# Designing a minibinder for a CBS-domain-containing membrane protein

The binder covers an exposed strand edge, adjoining loops and part of a helix, a surface mixing hydrophobic and charged side chains. The target is a CBS-domain-containing membrane protein from Dethiosulfovibrionaceae, possibly a single domain of it.

Target: MTIIMTAGDLMKRDLSAVLETDTVADALRVLHSHRLSGVPVVDAYWRLVGFFSEADALELALPTTAQILQQESFLFDEEKLLSAQFARIYSQPVSKYMQRPPLSVHPSAHILSVAQLMLDKKLYRIAVTDRDVLVGVLDQSDFCEYLLAQVGPS

Starting 70-residue binder: GPERAERLIRRIFDLDEEELRRARRAIREVAEEDPGASEAELVRRAALRMHRVRLKSDEGFRLFREVSQQ

Co-folded model of the target and the binder:
């Protein structure tokens, strides 16, 4: 008999989050200091309102292809260009740049359904919410650990 | 007040010694910015300033939902 396992059973209770009015710099510090691929963005009641990822942060910090081509030099000053891009955005609210609406699952969701959703949407990390309140997170690695546990040690 | 919010945050989250010091500081900062903040408000906003917290199982989970829905 296979025990049915839910998002609530598998999820991490380590909640990393930023407030929607926190700055992009704040979100970047959280991503860096905790080695996270993404961070939930919440309101003052811990309700999930968005998601901000490493990919989002990188996209904002890097010049566009058009900007690079306008430089016309392979020796352009990357430090100055990156500083200018970051200076434009770093103090702005993360809510301006976060992914919306955020994808989340309920704690009662079956883990196989969650895994399929993460693969379909190309998500490495997904929030677990109960009545919109952030209560957990799941990473793809959590599912891999679960799968290894099912086959047992050799 | 801040003392009661600290007791509540310790019941909700699993905090080591450093995290507890950060939680106390965060609670005081929120209380200074909004002296009328309720106990639930102090806990919610202090936890947000910490950016990373760990829910205790069972009681912590229940209390966090209550605090977040008030």
């Amino acid at each position: 008999m296979t025990i049915i396992m839910t998002a609530g059973d598998l999820m991490k209770r380590d909640l990393s989050a930023v407030l929607e009015t926190d700055t992009v710099a704040d979100a970047l510090r959280v991503l860096h200091s905790h080695r996270l691929s993404g961070v939930p963005v919440v309101d003052a009641y811990w309700r999930l309102v968005g998601f901000f990822s490493e990919a989002d942060a990188l996209e904002l910090a890097l010049p566009t292809t058009a900007q690079i081509l306008q430089q016309e030099s392979f020796l352009f000053d990357e430090e100055k260009l990156l500083s200018a891009q970051f200076a434009r955005i770093y103090s702005q609210p993360v809510s301006k740049y976060m992914q919306r609406p955020p994808l989340s699952v309920h704690p009662s969701a079956h883990i196989l359904s969650v895994a399929q959703l993460m693969l379909d949407k190309k998500l490495y990390r997904i929030a677990v919410t109960d009545r919109d309140v952030l209560v957990g997170v799941l990473d793809q690695s959590d599912f891999c650990e679960y799968l290894l546990a099912q086959v047992g040690p050799s | 007040g801040p003392e009661r919010a600290e007791r509540l945050i310790r019941r909700i989250f699993d905090l080591d010694e450093e995290e507890l010091r950060r939680a106390r500081r965060a609670i005081r900062e929120v209380a200074e910015e909004d002296p009328g903040a309720s106990e639930a408000e102090l806990v919610r906003r202090a936890a947000l300033r910490m950016h990373r917290v760990r829910l205790k199982s069972d009681e912590g989970f229940r209390l966090f939902r209550e605090v977040s829905q008030q």

All structures and binding effects here are computed, and none has been measured. Each round makes replacements in the working design, the best binder so far, and is judged against it.

## Round 1

Problem: What does Q69→Y do in the binder's fourth helix?

Solution: It is predicted to be neutral, so Q69 stays. Glutamine only grazes target R131 and V133. Tyrosine rests against R131, but this peripheral contact seems to add little.

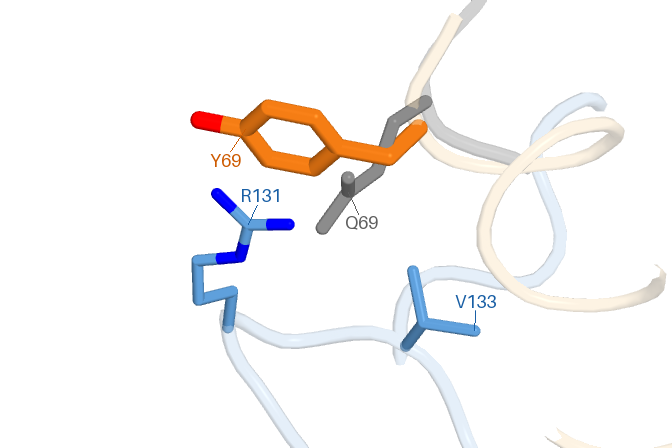
Q69→Y beside target R131 and V133, with the old side chain gray, the new one orange and target residues blue. In every panel, a dashed line is a polar contact in that particular model; a bond that most other predictions lack is treated as absent in the text.

## Round 2

Problem: How does R65→V, in the same helix, fare?

Solution: It outperforms in silico and enters the working design. Arginine forms a salt bridge with target D130, whereas valine simply packs against that residue. A compact side chain may suit this spot better than a long, flexible one, even at the cost of a charge pair.

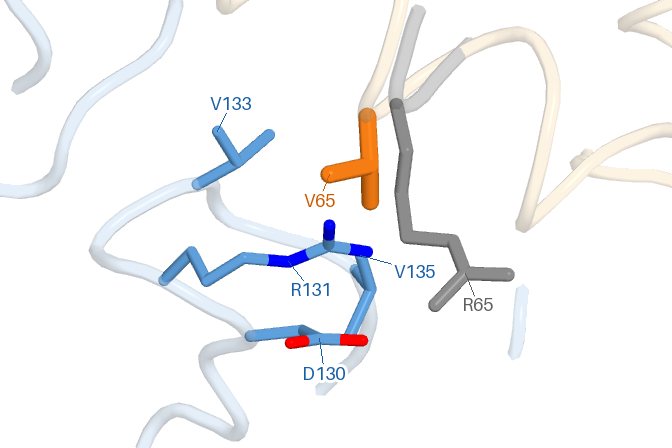
R65→V with target D130, R131, V133 and V135.

## Round 3

Problem: What follows from A47→T in the third helix?

Solution: The replacement is predicted to be beneficial and is kept. Threonine preserves alanine's packing on target W46 and adds a hydrogen bond to it. Binder V53 also reaches W46, and binder L48 meets target A44. A snugger fit here probably outweighs the salt bridge lost between binder R54 and target D14.

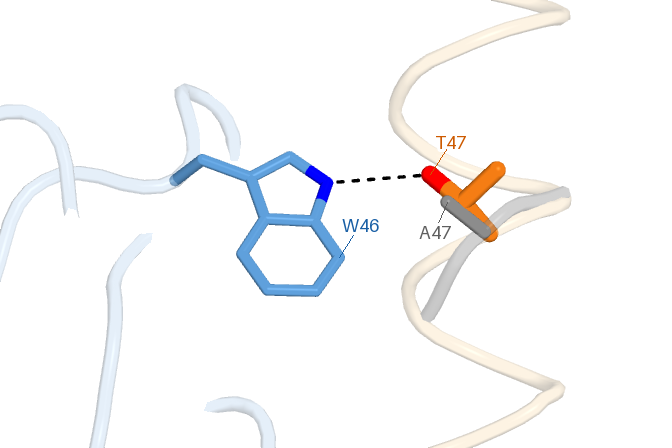
A47→T beside target W46.

## Round 4

Problem: What happens with K56→E/S68→L, in a loop and the fourth helix?

Solution: The pair underperforms badly in silico and is dropped. Binder K56 only brushes target R13, while S68 hydrogen-bonds to the backbone of target Y45 and packs on V133. Leucine lacks the hydroxyl for that bond, but the variant has no reliably modelled placement, and neither replacement can be singled out.

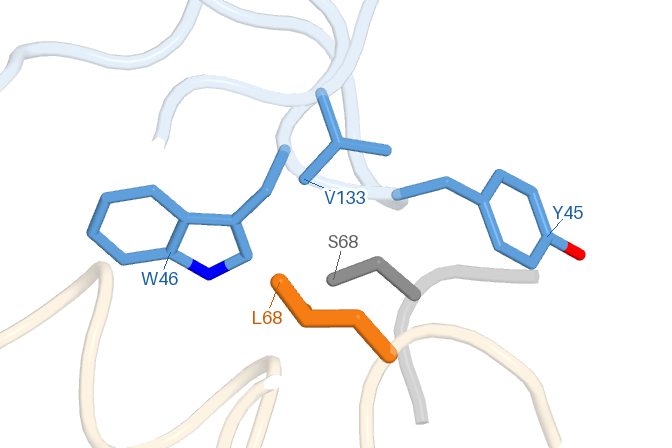
S68→L with target Y45, W46 and V133.

## Round 5

Problem: How does L55→M, just after the binder's strand, compare?

Solution: It is predicted to be strongly deleterious, so L55 remains. Leucine packs on target L15 and V135 and makes a backbone hydrogen bond with R13. Methionine keeps that bond and the L15 contact but trades V135 for packing on R13. An unbranched chain may fill this hydrophobic patch less well.

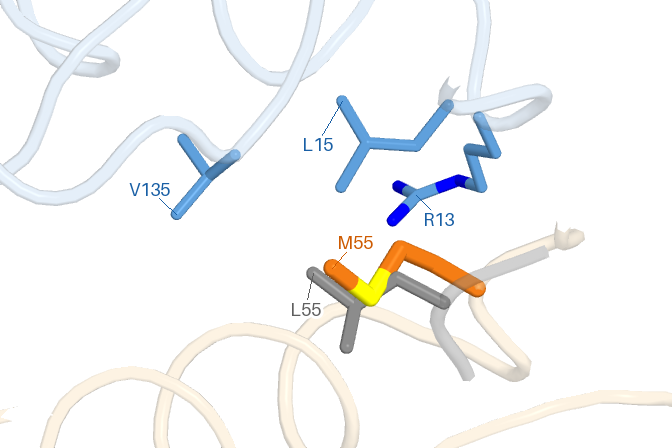
L55→M with target R13, L15 and V135.

## Round 6

Problem: What is the effect of H51→L, just before the strand?

Solution: This variant underperforms by a wide margin in silico and is discarded. Histidine pairs its backbone with target A17, hydrogen-bonds to D22 and packs on V18 and V30. Leucine packs on V30 and H34 but loses the hydrogen bonding, suggesting that this position needs a polar partner for D22.

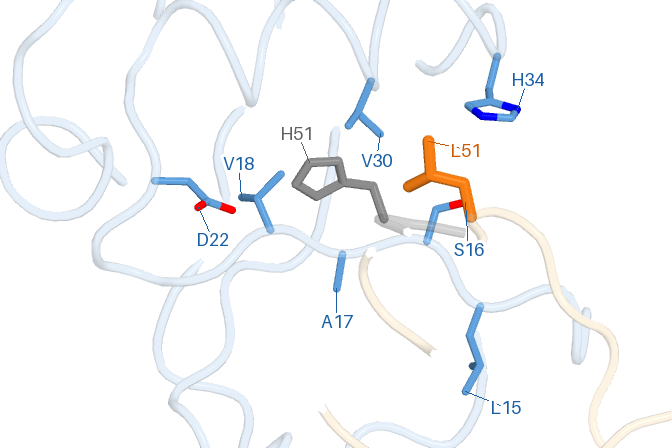
H51→L amid target A17, V18, D22, V30 and H34.

## Round 7

Problem: What comes of T47→W/V53→L, in the third helix and the strand?

Solution: The combination is predicted to be highly deleterious and is not kept. Binder T47 and V53 both lie against target W46, and V53 also packs on L15 and pairs with its backbone. Enlarging both may overcrowd the site, though the variant's modelled position is too uncertain to show this.

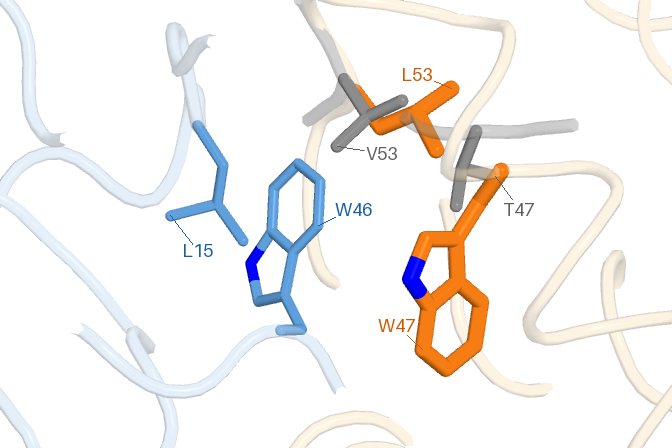
T47→W/V53→L beside target L15 and W46.

## Round 8

Problem: How does R44→Y in the third helix perform?

Solution: In silico it underperforms severely, and arginine stays. Both residues pack on target Y45 and W46, but tyrosine lacks arginine's hydrogen bond to the backbone of target A44. Binder H51 and S68 also lose their hydrogen bonds to target D22 and Y45, so the rigid ring may shift the wider interface.

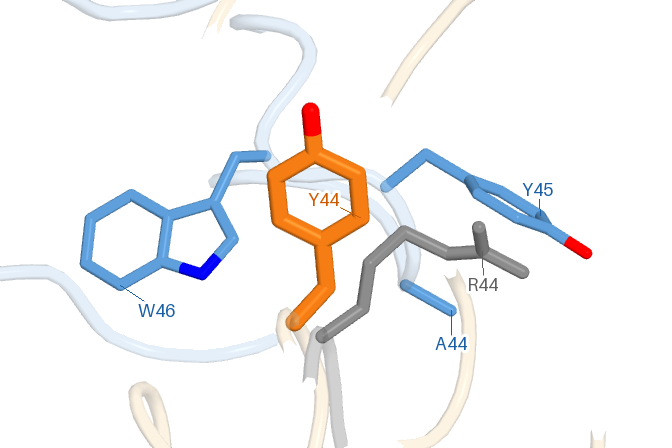
R44→Y with target A44, Y45 and W46.

## Round 9

Problem: What about R44→L at the same position?

Solution: Leucine is predicted to be deleterious and is set aside. It too packs on target Y45 and W46 without bonding to target A44, and binder H51 again loses its hold on target V18 and D22. Arginine's reach and polar tip may help seat the binder along this loop.

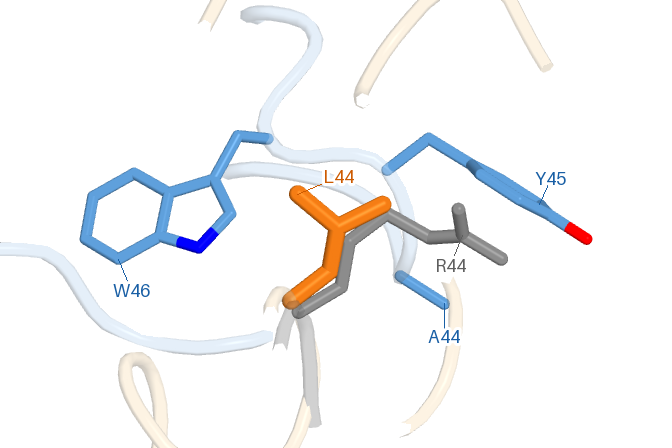
R44→L with target A44, Y45 and W46.

## Round 10

Problem: What does R52→M do in the binder's strand?

Solution: The prediction is strongly deleterious, so R52 is retained. Methionine packs on target D14 and H34 as arginine does, and adds S16, but cannot form arginine's salt bridge with D14. Packing alone appears insufficient among these polar residues, even though binder R54 now pairs with D14.

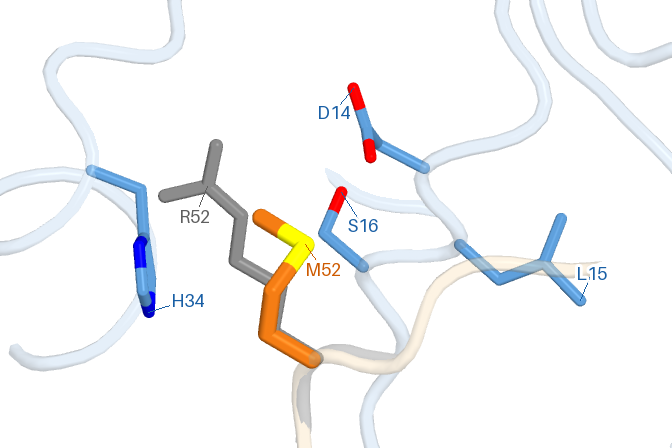
R52→M with target D14, S16 and H34.

## Round 11

Problem: How does L55→K in the loop fare?

Solution: Lysine underperforms heavily in silico and is rejected. It keeps the backbone bond with target R13 and hydrogen-bonds to the backbone of V135, but gives up leucine's packing on L15 and V135. Binder T47 also loses contact with target W46. A charged chain seems poorly suited to this nonpolar patch.

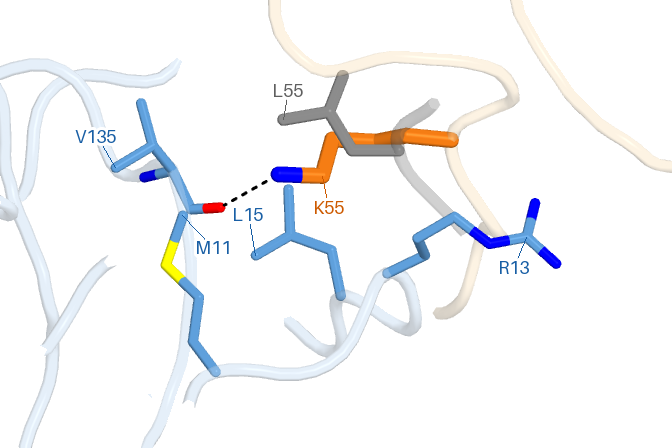
L55→K with target R13, L15 and V135.

## Round 12

Problem: What results from R52→E/L55→F, in the strand and the following loop?

Solution: Together they are predicted to be very deleterious, and the working design stands. Glutamate hydrogen-bonds to target H34 but cannot keep the salt bridge with acidic D14. Phenylalanine retains packing on target L15 and V135, while binder T47 loses its hydrogen bond to target W46. Charge reversal, added bulk or both could be responsible.

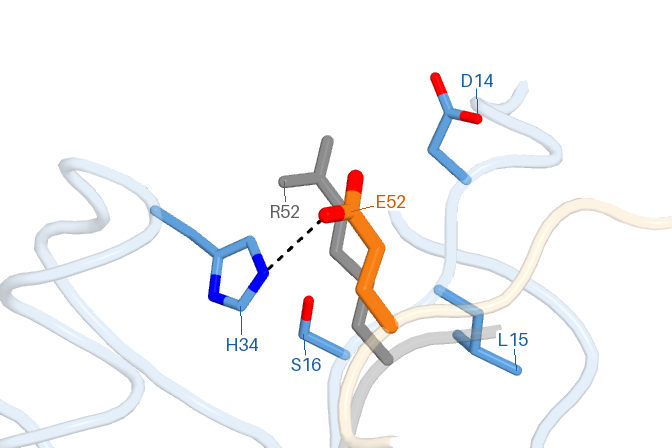
R52→E with target D14, S16 and H34.

## Round 13

Problem: What is the effect of H51→R/F61→R, before the strand and in the fourth helix?

Solution: The pair outperforms in silico, and both are carried forward. R51 keeps the backbone pairing with target A17 and turns the hydrogen bond with D22 into a salt bridge, giving up packing on V18 and V30. R61 still packs on target V135, exchanges M11 for P107 and forms a salt bridge with D130. Charge matching plausibly helps, though the credit cannot be divided. Binder R44 loses its bond to target A44, so that bond appears dispensable.

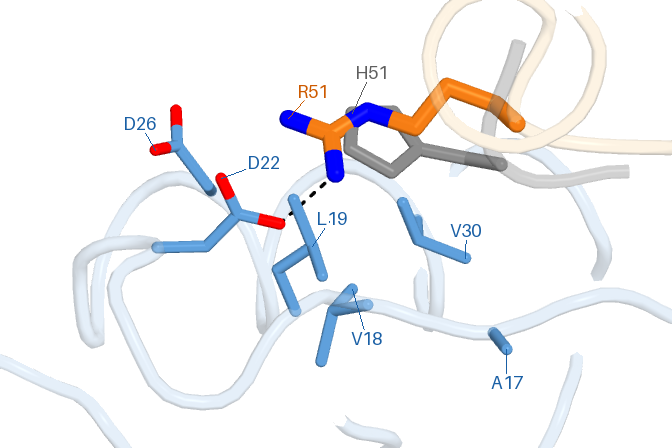
H51→R with target A17, V18, D22 and V30.

## Round 14

Problem: How does R52→Y/V65→I, in the strand and the fourth helix, compare?

Solution: The predicted effect is neutral, and neither is adopted. Binder R52 now hydrogen-bonds to target S16; tyrosine bonds to D14 instead and still packs on H34. Isoleucine keeps valine's contacts with target D130 and R131 but swaps V133 for V135. Binder R61 loses its salt bridge, so gains and losses may cancel.

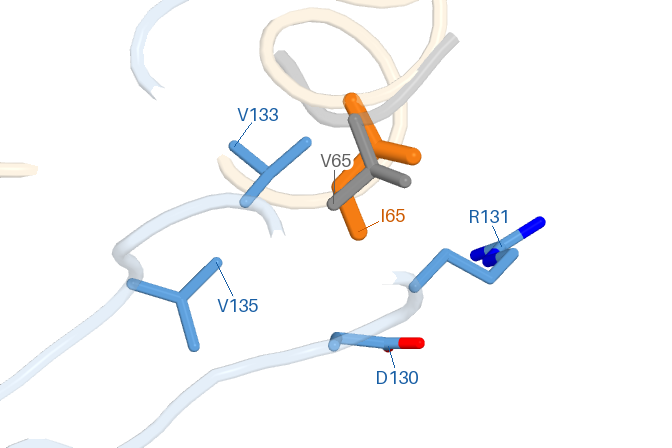
V65→I with target D130, R131, V133 and V135.

## Round 15

Problem: What follows from V65→A in the fourth helix?

Solution: Alanine underperforms in silico, so valine stays. Valine packs on target D130, R131 and V133, while alanine reaches only D130. Taken with the earlier variants, this suggests a preference for a medium-sized, branched side chain.

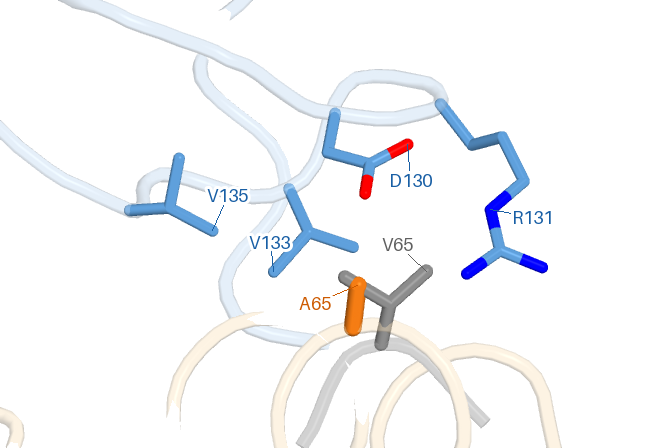
V65→A with target D130, R131, V133 and V135.

## Round 16

Problem: What does L55→I do in the loop?

Solution: It is predicted to be neutral, and leucine is kept. Isoleucine reproduces the backbone bonding to target R13 and the packing on R13, L15 and V135. A branched aliphatic residue of this size seems to be what the patch accepts.

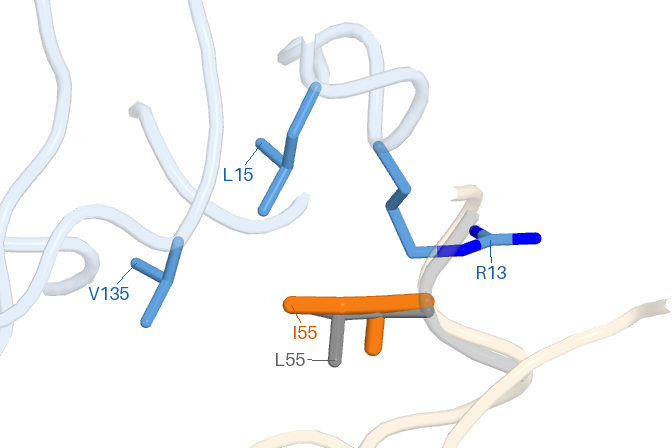
L55→I with target R13, L15 and V135.

## What the target wants from a binder

The best design overall carries A47→T/H51→R/F61→R/R65→V. It far outperforms the starting binder in silico, and its interface is predicted with confidence.

Final binder: GPERAERLIRRIFDLDEEELRRARRAIREVAEEDPGASEAELVRRATLRMRRVRLKSDEGRRLFVEVSQQ

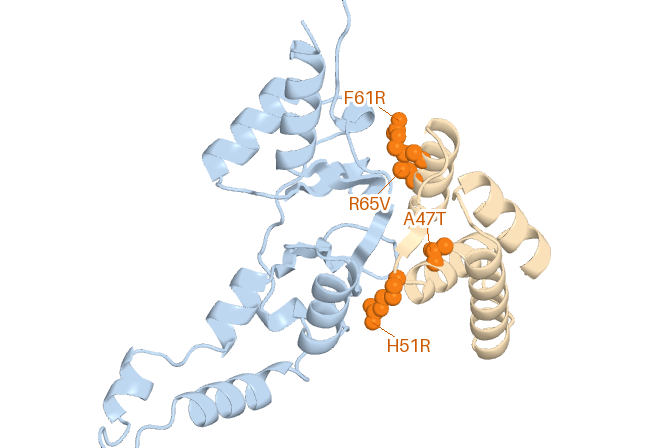
The final complex, with the target pale blue, the binder pale orange and side chains that differ from the start as orange spheres.

The predictions favor backbone pairing of binder positions 51, 53 and 55 with target A17, L15 and R13. Beside this pairing, binder L48, V53 and F64 pack around target W46, with a small hydrogen-bonding threonine at 47 and a long arginine at 44. Position 55 suits leucine or isoleucine against target L15 and V135, and position 65 suits valine against target D130, R131 and V133.

Around that core, the predictions favor polar partners: arginines at 51 and 61, tested only together, facing target D22 and D130, and a hydrogen-bond donor at 52 near target D14 and S16. Serine at 68 bonds to the backbone of target Y45.

They disfavor leucine at 51, methionine at 52, methionine or lysine at 55, tyrosine or leucine at 44, alanine or arginine at 65, and enlarging 47 and 53 together.